The binder covers a highly charged surface: an N-terminal loop, the helix that follows it, and two neighboring patches from later in the chain. The target is a Parcubacteria protein annotated as containing the putative catalytic core domain of the NTP pyrophosphohydrolase MazG, and the binder is an antibody Fv. Every structure and binding effect here is a model's plausible estimate, and none has been measured.

Target sequence: MTKNKTQIEKLAEKARLVIKKYQEQYPETKMDRDYLPFKITEEWGECLQVYLMLTDRGRQKGKTKKEIQELLADEFADVFAYLLVFAENEGVDLPKTLTKKWFKYLKNKKP

Starting design: VH: EVQLVESGGVLVKPGGSLKLSCAASGFTFGSYGMSWVRQTPEKRLEWVATILVNGVTTYYTDDVKGRFTVSRDNARNNLFLQMSHLRSEDTGIYYCSRNDLTKNLGFWGRGTTLTVSS VL: DIQMTQSPTSLSVSVGETVTITCRISENDVDLLAWYQQKEGKSPQLLVYADSYLADGVPSRFSGSGSGTQYSLKINSLQSEDFGNYYCQHYYRRRFTFGGGTKVEIK

Predicted complex (target, then binder):
């Protein structure tokens, strides 16, 4: 019996399509193998910049706390989408690896 | 311009071995997963093997597992298919192709013909 | 394993006619579907990716549609250069699978 796609698989599929459309709109951008990890790093930095704003360690730039929270959500989405595609391109099965590396400790064992 | 040129296809007796090559140019070879697809004499297309950018993660169609090995040399822009224990069912045109992010094969070589016959 | 049934196996048509080729998949949870054209003596060429997006340089008379278990390639006002073989292809968990093909030939 063939198992239905997981939510992670469906999200990765859509993320790959979005990145393909970006490549078509901006063909001058070199999107080699290293592009994805560099984008993850960049987007994580942007996420932390918003987090500094949210925790009163950076300038608010005239934004409300609600607006800053929405920006944080946006940066998490950026990081996660690039991470999904990067992992797939490098042959990493995230649910399987999480189960093997992390979730094994849920059976009464400490990490 | 993306170019993929396969070579190495010949007539081989059943049980024999052969290595196919694909020379790639016009793109950053190491940034793309690569696949082998064969076309039977009846004009059916059959995916054979895929190798990811890391050069170690490989996938095969079931009937070639244990007999075929896909590999790549990113420094020299070459894709390879090492075949052994060849059968008449392996007869066909073998295409080298470049994988796309949307899981299609956007660029194909011209093909190289393998005939397995006694 | 996911089964693909491509129909019809062949079509005999005249220039100017509209052609529809259908690809039926046994499961409704497959990845994005693609269509390829292969002219006599040539290698396959991508026509449609992600169900309905035209590959670069493909004329607008081609269109892809469908979802779930049934997908179609439509050729409006077929031209003489459109004769050849057409294949659908899906991807599911590391495997590429092709339909059996449709030969489109002159009447």
């Amino acid at each position: 019996m063939t198992k239905n796609k997981t939510q992670i698989e469906k999200l990765a599929e859509k993320a790959r399509l979005v990145i393909k459309k970006y490549q078509e709109q901006y063909p001058e951008t070199k999107m080699d193998r290293d592009y994805l990890p560099f984008k993850i790093t960049e987007e994580w930095g942007e996420c932390l910049q918003v987090y500094l704003m949210l925790t009163d360690r950076g300038r608010q730039k005239g934004k409300t706390k609600k607006e800053i929270q929405e920006l944080l959500a946006d940066e998490f989405a950026d990081v996660f989408a690039y991470l999904l595609v990067f992992a797939e391109n490098e042959g990493v099965d995230l649910p399987k690896t999480l189960t093997k590396k992390w979730f094994k400790y849920l059976k009464n064992k400490k990490p | 311009e993306v170019q993929l040129v396969e070579s190495g296809g010949v007539l081989v007796k059943p049980g024999g071995s052969l290595k196919l090559s694909c020379a790639a140019s016009g793109f950053t070879f190491g940034s793309y997963g690569m696949s082998w697809v064969r076309q039977t004499p009846e004009k059916r297309l059959e995916w054979v093997a895929t190798i990811l950018v890391n050069g170690v993660t490989t996938y095969y169609t079931d009937d070639v597992k244990g007999r075929f090995t896909v590999s790549r040399d990113n420094a020299r822009n070459n894709l390879f298919l090492q075949m052994s224990h060849l059968r008449s069912e392996d007869t066909g045109i073998y295409y080298c192709s470049r994988n796309d992010l949307t899981k299609n094969l956007g660029f194909w070589g011209r093909g190289t013909t393998l005939t397995v016959s006694s | 394993d996911i089964q693909m049934t491509q129909s019809p196996t062949s079509l005999s048509v005249s220039v100017g006619e509209t052609v529809t080729i259908t690809c039926r998949i046994s499961e409704n949870d497959v990845d994005l579907l693609a269509w390829y054209q292969q002219k006599e003596g040539k290698s396959p060429q991508l026509l449609v990716y992600a169900d309905s997006y035209l590959a670069d340089g493909v004329p607008s008379r081609f269109s892809g549609s469908g979802s779930g278990t049934q997908y179609s390639l439509k050729i409006n006002s077929l031209q003489s250069e459109d004769f050849g073989n057409y294949y659908c292809q899906h991807y599911y968990r590391r495997r590429f699978t092709f339909g059996g093909g449709t030969k489109v030939e002159i009447k």

Residues are numbered sequentially along each chain, without an antibody numbering scheme. Binder residues are called heavy or light. Each mutant is built from and compared with the reference, the best design so far, which at first is the starting design.

Problem: What does heavy Y59L + D100W, in CDR-H2 and CDR-H3, do to predicted binding?

Solution: The pair is strongly disfavored by the calculation. Heavy Tyr59 only grazes target Gly91, whereas heavy Asp100 lies against target Lys20 and forms a salt bridge with it. Tryptophan removes that charge and adds bulk, a likely cause, though the swaps are not separated. The mutant cannot be placed reliably, so its contacts are unknown.

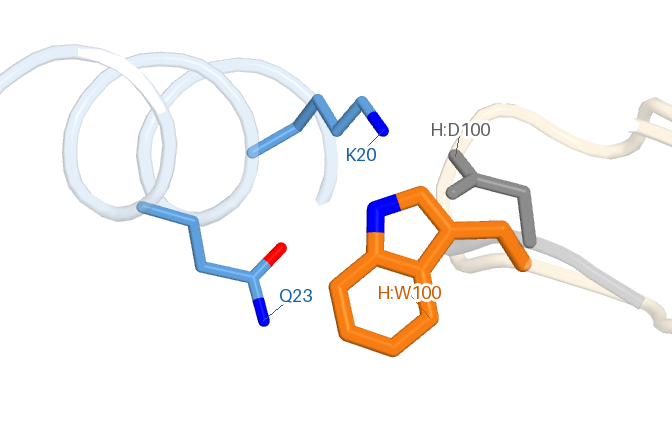
Heavy D100W is laid onto the earlier pose near target Lys20 and Gln23, with the old side chain gray, the new one orange and target residues blue. These views use one predicted model apiece and draw its polar contacts as dashes; some don't hold up in repeat predictions, and the text doesn't count them.

Problem: How does heavy V53T, in CDR-H2, fare?

Solution: Predicted affinity is much lower. Heavy Val53 rests against target Arg33 and hydrogen-bonds to it through its backbone. Threonine has nearly the same shape but trades a methyl for a hydroxyl, which may suit the hydrocarbon part of arginine poorly. No dependable pose emerges to confirm this.

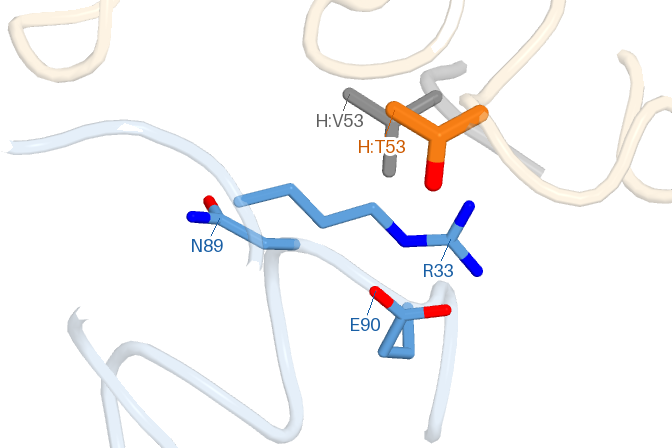
Heavy V53T is shown with target Arg33, Asn89 and Glu90.

Problem: What follows from heavy L52I in CDR-H2 + light D31E in CDR-L1?

Solution: This mutant underperforms in silico. Heavy Leu52 skims the target from Glu88 to Gly91. Light Asp31 forms a salt bridge with target Arg16 but also presses against the like-charged Glu13. Isoleucine moves a branch toward the backbone and glutamate lengthens the acid, but with the pose uncertain, neither can be singled out.

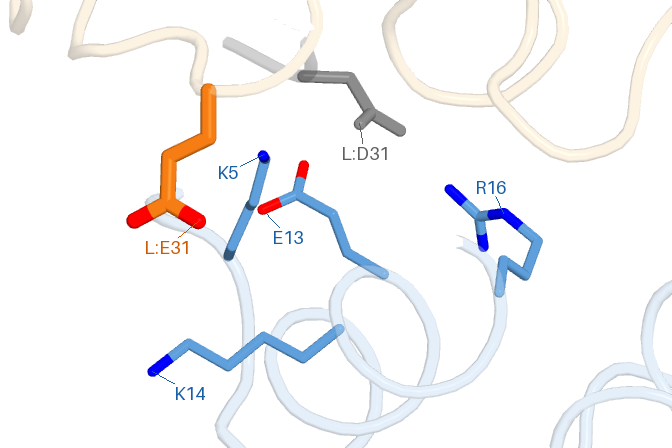
Light D31E is laid onto the earlier pose near target Lys5, Glu13, Lys14 and Arg16.

Problem: Consider heavy V53I + light Y49F, the latter in the framework. What is the effect?

Solution: The combination is predicted to be very harmful. Light Tyr49 lies along target Lys20 and hydrogen-bonds to Glu24, a bond phenylalanine cannot make. Isoleucine also enlarges the side chain facing target Arg33. The model settles on no clear arrangement, and either swap could contribute.

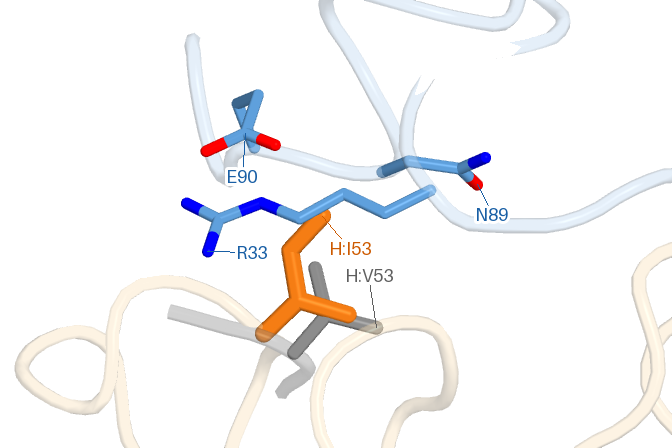
Heavy V53I is shown with target Arg33, Asn89 and Glu90.

Problem: What happens when heavy V53I is paired with a CDR-H3 swap, as V53I + K103Y?

Solution: Predicted affinity is about the same, and the reference stays. Heavy Ile53 touches target Arg33, Asn89 and Glu90, without valine's backbone hydrogen bond. Heavy Lys103 sits against the like-charged target Arg16, whereas tyrosine contacts Glu13, Arg16 and Glu88 and hydrogen-bonds to Glu88. Elsewhere, light Asp31 loses its salt bridge to target Arg16. Gains and losses may be cancelling.

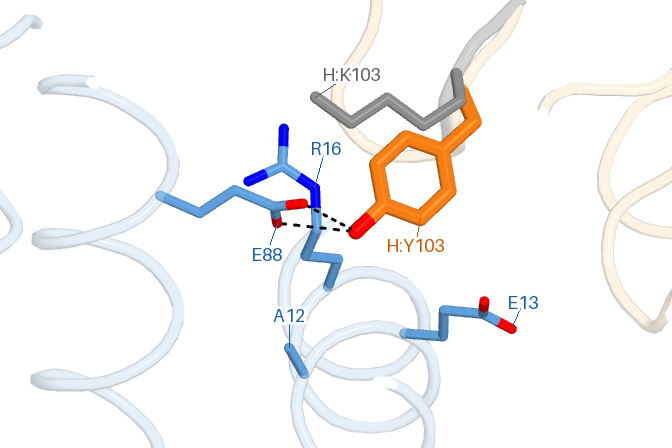
Heavy K103Y is shown with target Ala12, Glu13, Arg16 and Glu88.

Problem: How do the adjacent CDR-H2 swaps heavy L52I + V53I perform?

Solution: They are disfavored by the calculation. In the reference, heavy Leu52 brushes the target around Glu90 while heavy Val53 meets Arg33. Two neighboring isoleucines might crowd or reshape the loop, but the mutant's placement is too doubtful to show it.

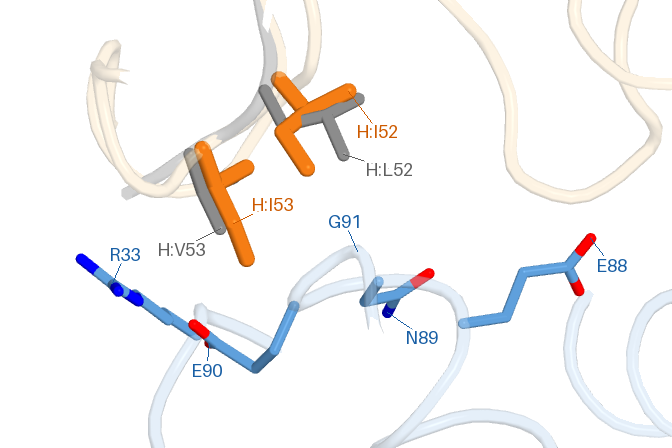
Heavy L52I + V53I is shown with target Arg33 and Glu88 through Gly91.

Problem: And what of heavy L52I + K103Y?

Solution: Predicted affinity is lower. Tyrosine should remove the charge conflict with target Arg16, yet no trustworthy pose results. All three mutants containing heavy L52I have now underperformed, which casts suspicion on that swap despite leucine's faint contact with the target.

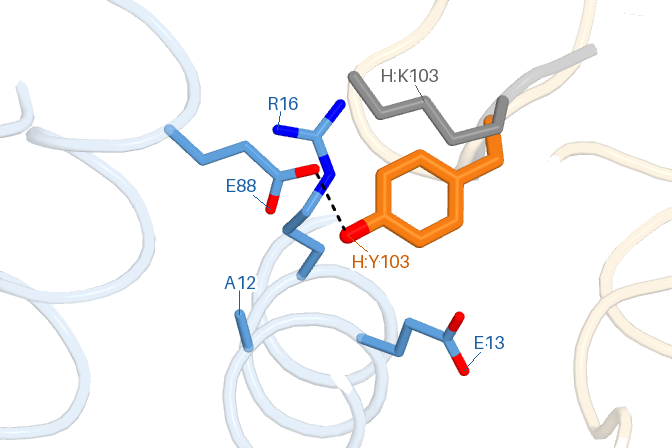
Heavy K103Y is shown beside target Ala12, Glu13, Arg16 and Glu88.

Problem: What does heavy K103Y do alone?

Solution: It is favored by the calculation and becomes the reference. A neutral ring replaces the positive charge beside target Arg16, also touching Glu13 and Glu88 and hydrogen-bonding to Glu88. Less repulsion and a new polar bond plausibly explain the gain. Light Asp29 also acquires a salt bridge with target Lys10, while heavy Val53 loses its backbone bond to Arg33. In hindsight, heavy V53I erases the benefit of this tyrosine, and heavy L52I turns it into a loss.

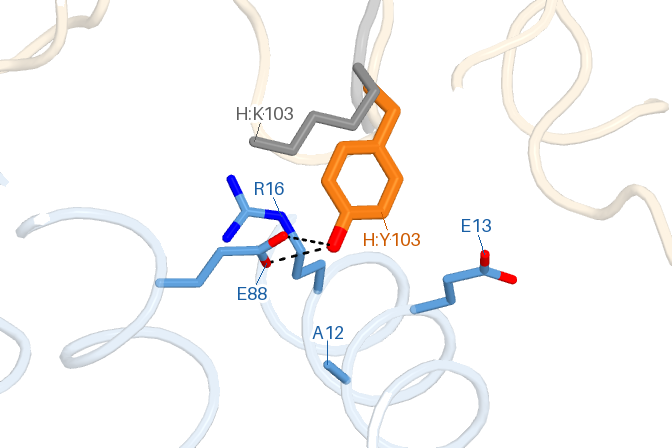
Heavy K103Y is drawn among target Ala12, Glu13, Arg16 and Glu88.

Problem: With heavy Tyr103 carried forward, what is the effect of light Y49F?

Solution: It underperforms badly in silico. The ring that lies along target Lys20 remains, and only the hydroxyl that bonds to Glu24 is removed, yet the model can no longer place the antibody with assurance. That hydrogen bond appears to be an important anchor, even though it comes from the framework.

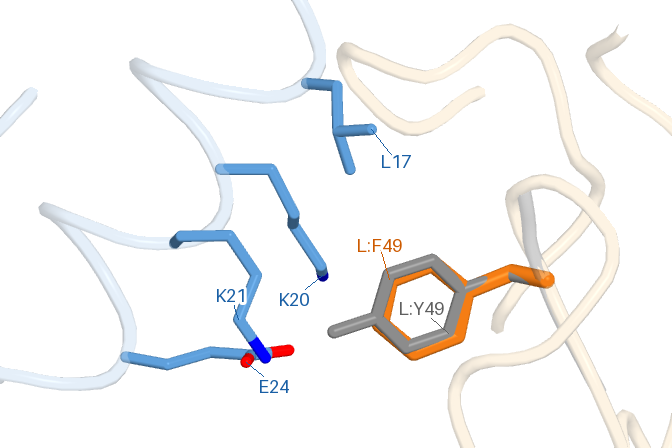
Light Y49F is laid onto the earlier pose near target Leu17, Lys20, Lys21 and Glu24.

Problem: How does heavy Y32W in CDR-H1 + light Y49R compare with the reference?

Solution: Predicted affinity is far lower, and the pose is unresolved. Heavy Tyr32 makes only glancing contact with target Gln23, and tryptophan needs more room. Arginine at light 49 could in principle pair with target Glu24, but it gives up the ring and brings positive charge near Lys20 and Lys21. The two effects cannot be disentangled.

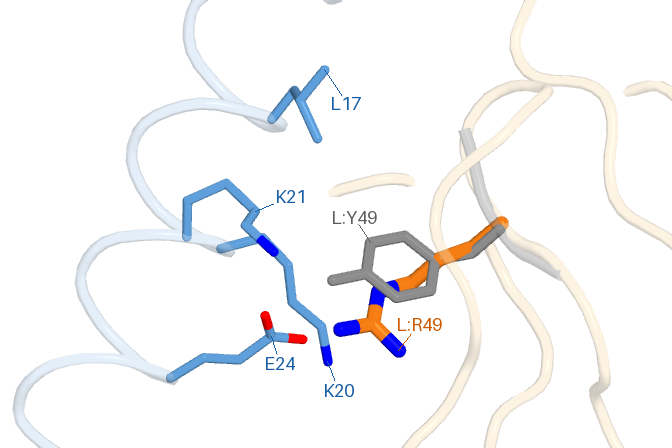
Light Y49R is laid onto the earlier pose near target Leu17, Lys20, Lys21 and Glu24.

Problem: What comes of light D31E + D51I, in CDR-L1 and CDR-L2?

Solution: The pair is strongly favored by the calculation, and both swaps enter the reference. Light Asp31, by now without its salt bridge, sits near the like-charged target Glu13. The longer glutamate escapes that pairing and rests against target Lys14. Light 51 has no consistent target contact as either aspartate or isoleucine, so any contribution from it is probably indirect.

The target's N-terminal loop also gains partners: light Ile2 touches Lys3, light Ser26 bonds to Lys3 backbone to backbone, and light Glu27 touches Lys5. Heavy Tyr103 loses contact with target Glu13. Neither swap earns the credit alone, and D31E has already appeared in a disfavored mutant, alongside heavy L52I.

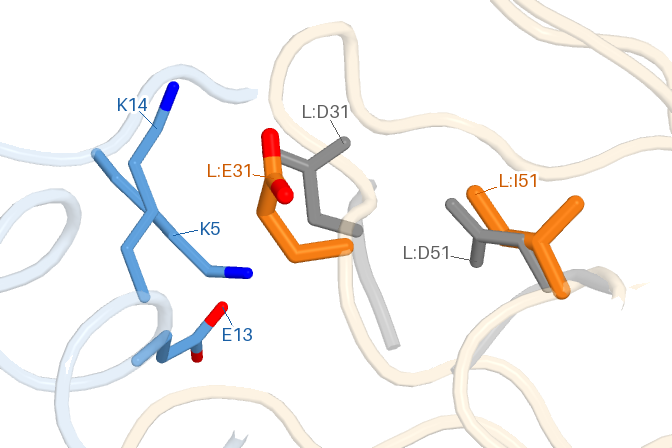
Light D31E + D51I is shown with target Lys5, Glu13 and Lys14.

Problem: What is the consequence of heavy T102S, in CDR-H3?

Solution: The swap is predicted to be very harmful. Heavy Thr102 contacts target Leu17 and Lys20, while serine, one methyl smaller, keeps only Lys20. That methyl likely covers a hydrophobic spot on this charged helix. Light Ile2, Ser26 and Glu27 also lose target Lys3, although light Tyr92 gains a bond to its backbone, suggesting a wider shift.

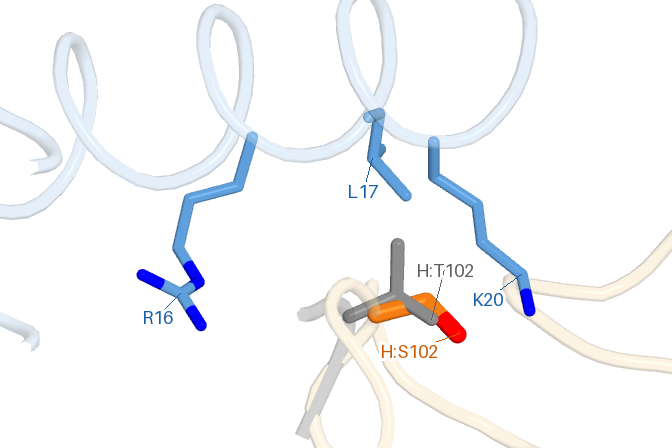
Heavy T102S is shown with target Arg16, Leu17 and Lys20.

Problem: How does light A50F + Y91M, in CDR-L2 and CDR-L3, turn out?

Solution: It falls far short of the reference in silico. Phenylalanine touches target Leu17 just as alanine does, and methionine loses tyrosine's marginal contacts with target Lys5 and Glu13. Light Arg94 gains a bond to the backbone of target Glu88, but light Glu31 ends up near Glu13, and heavy Asp100 and Leu101 lose their close fit against target Lys20 and Ile19. The larger ring may displace the helix, though the methionine could also be responsible.

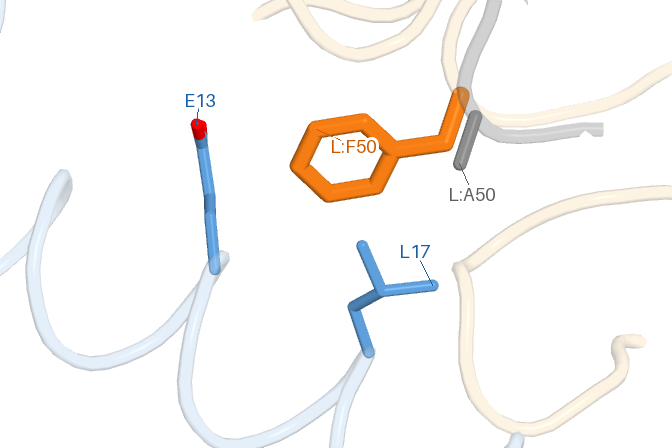
Light A50F is shown with target Glu13 and Leu17.

Problem: What do two aromatic swaps in CDR-H1, heavy G30Y + S31F, bring?

Solution: Predicted affinity is lower. Both rings contact target Arg33, which heavy Gly30 hardly reaches. However, phenylalanine gives up serine's contact with target Asp32 and its hydrogen bond to the Arg33 backbone, and heavy Asp100 fits less closely against target Lys20. The added aromatic contact apparently does not repay these losses.

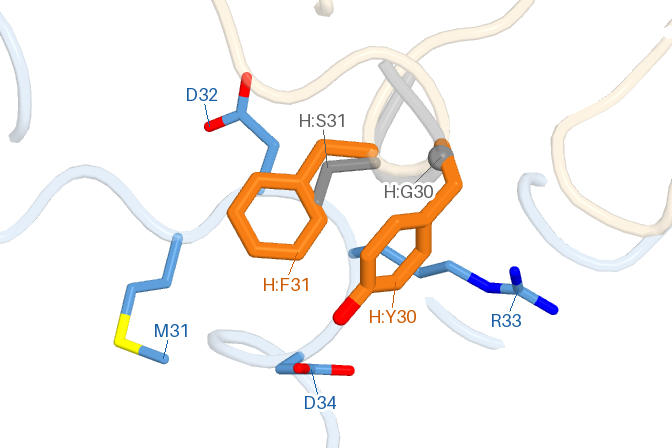
Heavy G30Y + S31F is shown with target Met31, Asp32, Arg33 and Asp34.

Problem: Where does heavy N54R, in CDR-H2, leave the design?

Solution: The calculation strongly disfavors it. Heavy Asn54 hydrogen-bonds to the backbone of target Glu90. Arginine replaces that bond with a salt bridge to the same residue, but brings its charge close to target Arg33. Repulsion and the lost backbone bond probably outweigh the new ion pair.

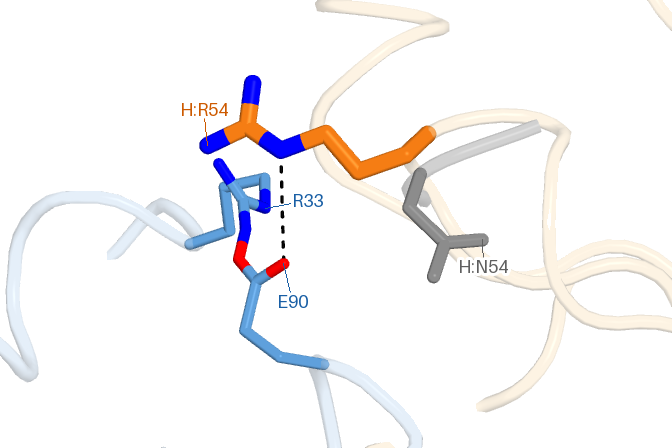
Heavy N54R is shown with target Arg33 and Glu90.

Problem: What is the result of heavy Y103T, in CDR-H3?

Solution: Predicted affinity drops sharply. In the reference, heavy Tyr103 lies against target Arg16 and hydrogen-bonds to both Arg16 and Glu88. Threonine still touches Arg16 but makes neither bond, and light Ile2, Ser26 and Glu27 lose target Lys3. A neutral side chain with a hydroxyl thus seems insufficient without tyrosine's ring and reach.

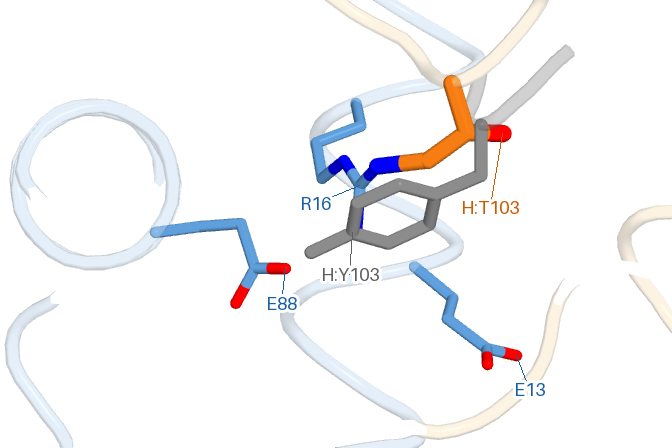
Heavy Y103T is shown with target Glu13, Arg16 and Glu88.

The best design overall carries heavy K103Y + light D31E + light D51I. It far outperforms the start in silico, and its interface is predicted with confidence.

Final design: VH: EVQLVESGGVLVKPGGSLKLSCAASGFTFGSYGMSWVRQTPEKRLEWVATILVNGVTTYYTDDVKGRFTVSRDNARNNLFLQMSHLRSEDTGIYYCSRNDLTYNLGFWGRGTTLTVSS VL: DIQMTQSPTSLSVSVGETVTITCRISENDVELLAWYQQKEGKSPQLLVYAISYLADGVPSRFSGSGSGTQYSLKINSLQSEDFGNYYCQHYYRRRFTFGGGTKVEIK

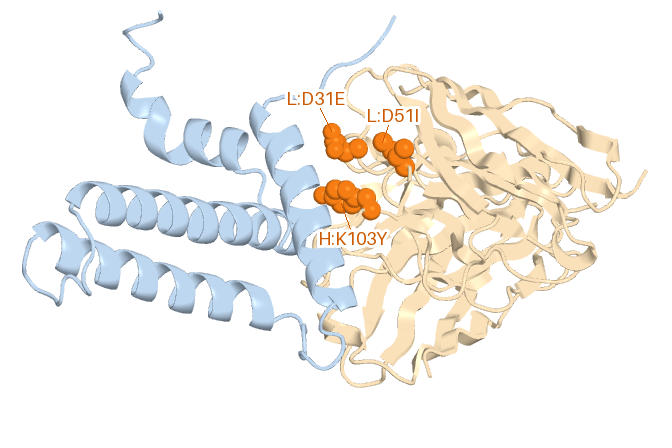
The whole final complex is shown with the target pale blue, the binder pale orange and the side chains that differ from the start as orange spheres.

Against this target, the predictions favor a close fit along the helix from Glu13 to Glu24. They prefer tyrosine at heavy 103 to span target Arg16 and Glu88, threonine at heavy 102 to cover target Leu17, and tyrosine at light 49 to bond with target Glu24. The favored design also keeps an acid at heavy 100 for target Lys20 and a small residue at light 50. Glutamate at light 31, reaching target Lys14, is favored together with isoleucine at light 51, and with that pair CDR-L1 holds the target's N-terminal loop more extensively.

Around target Arg33 and Glu90, the predictions favor keeping heavy Ser31 and Asn54, compact polar residues that bond to the target backbone, along with heavy Leu52 and Val53. They argue against positive charge beside target Arg16 or Arg33, against added bulk that costs a hydrogen bond, and against assuming that a swap is harmless because it removes only a methyl or a hydroxyl.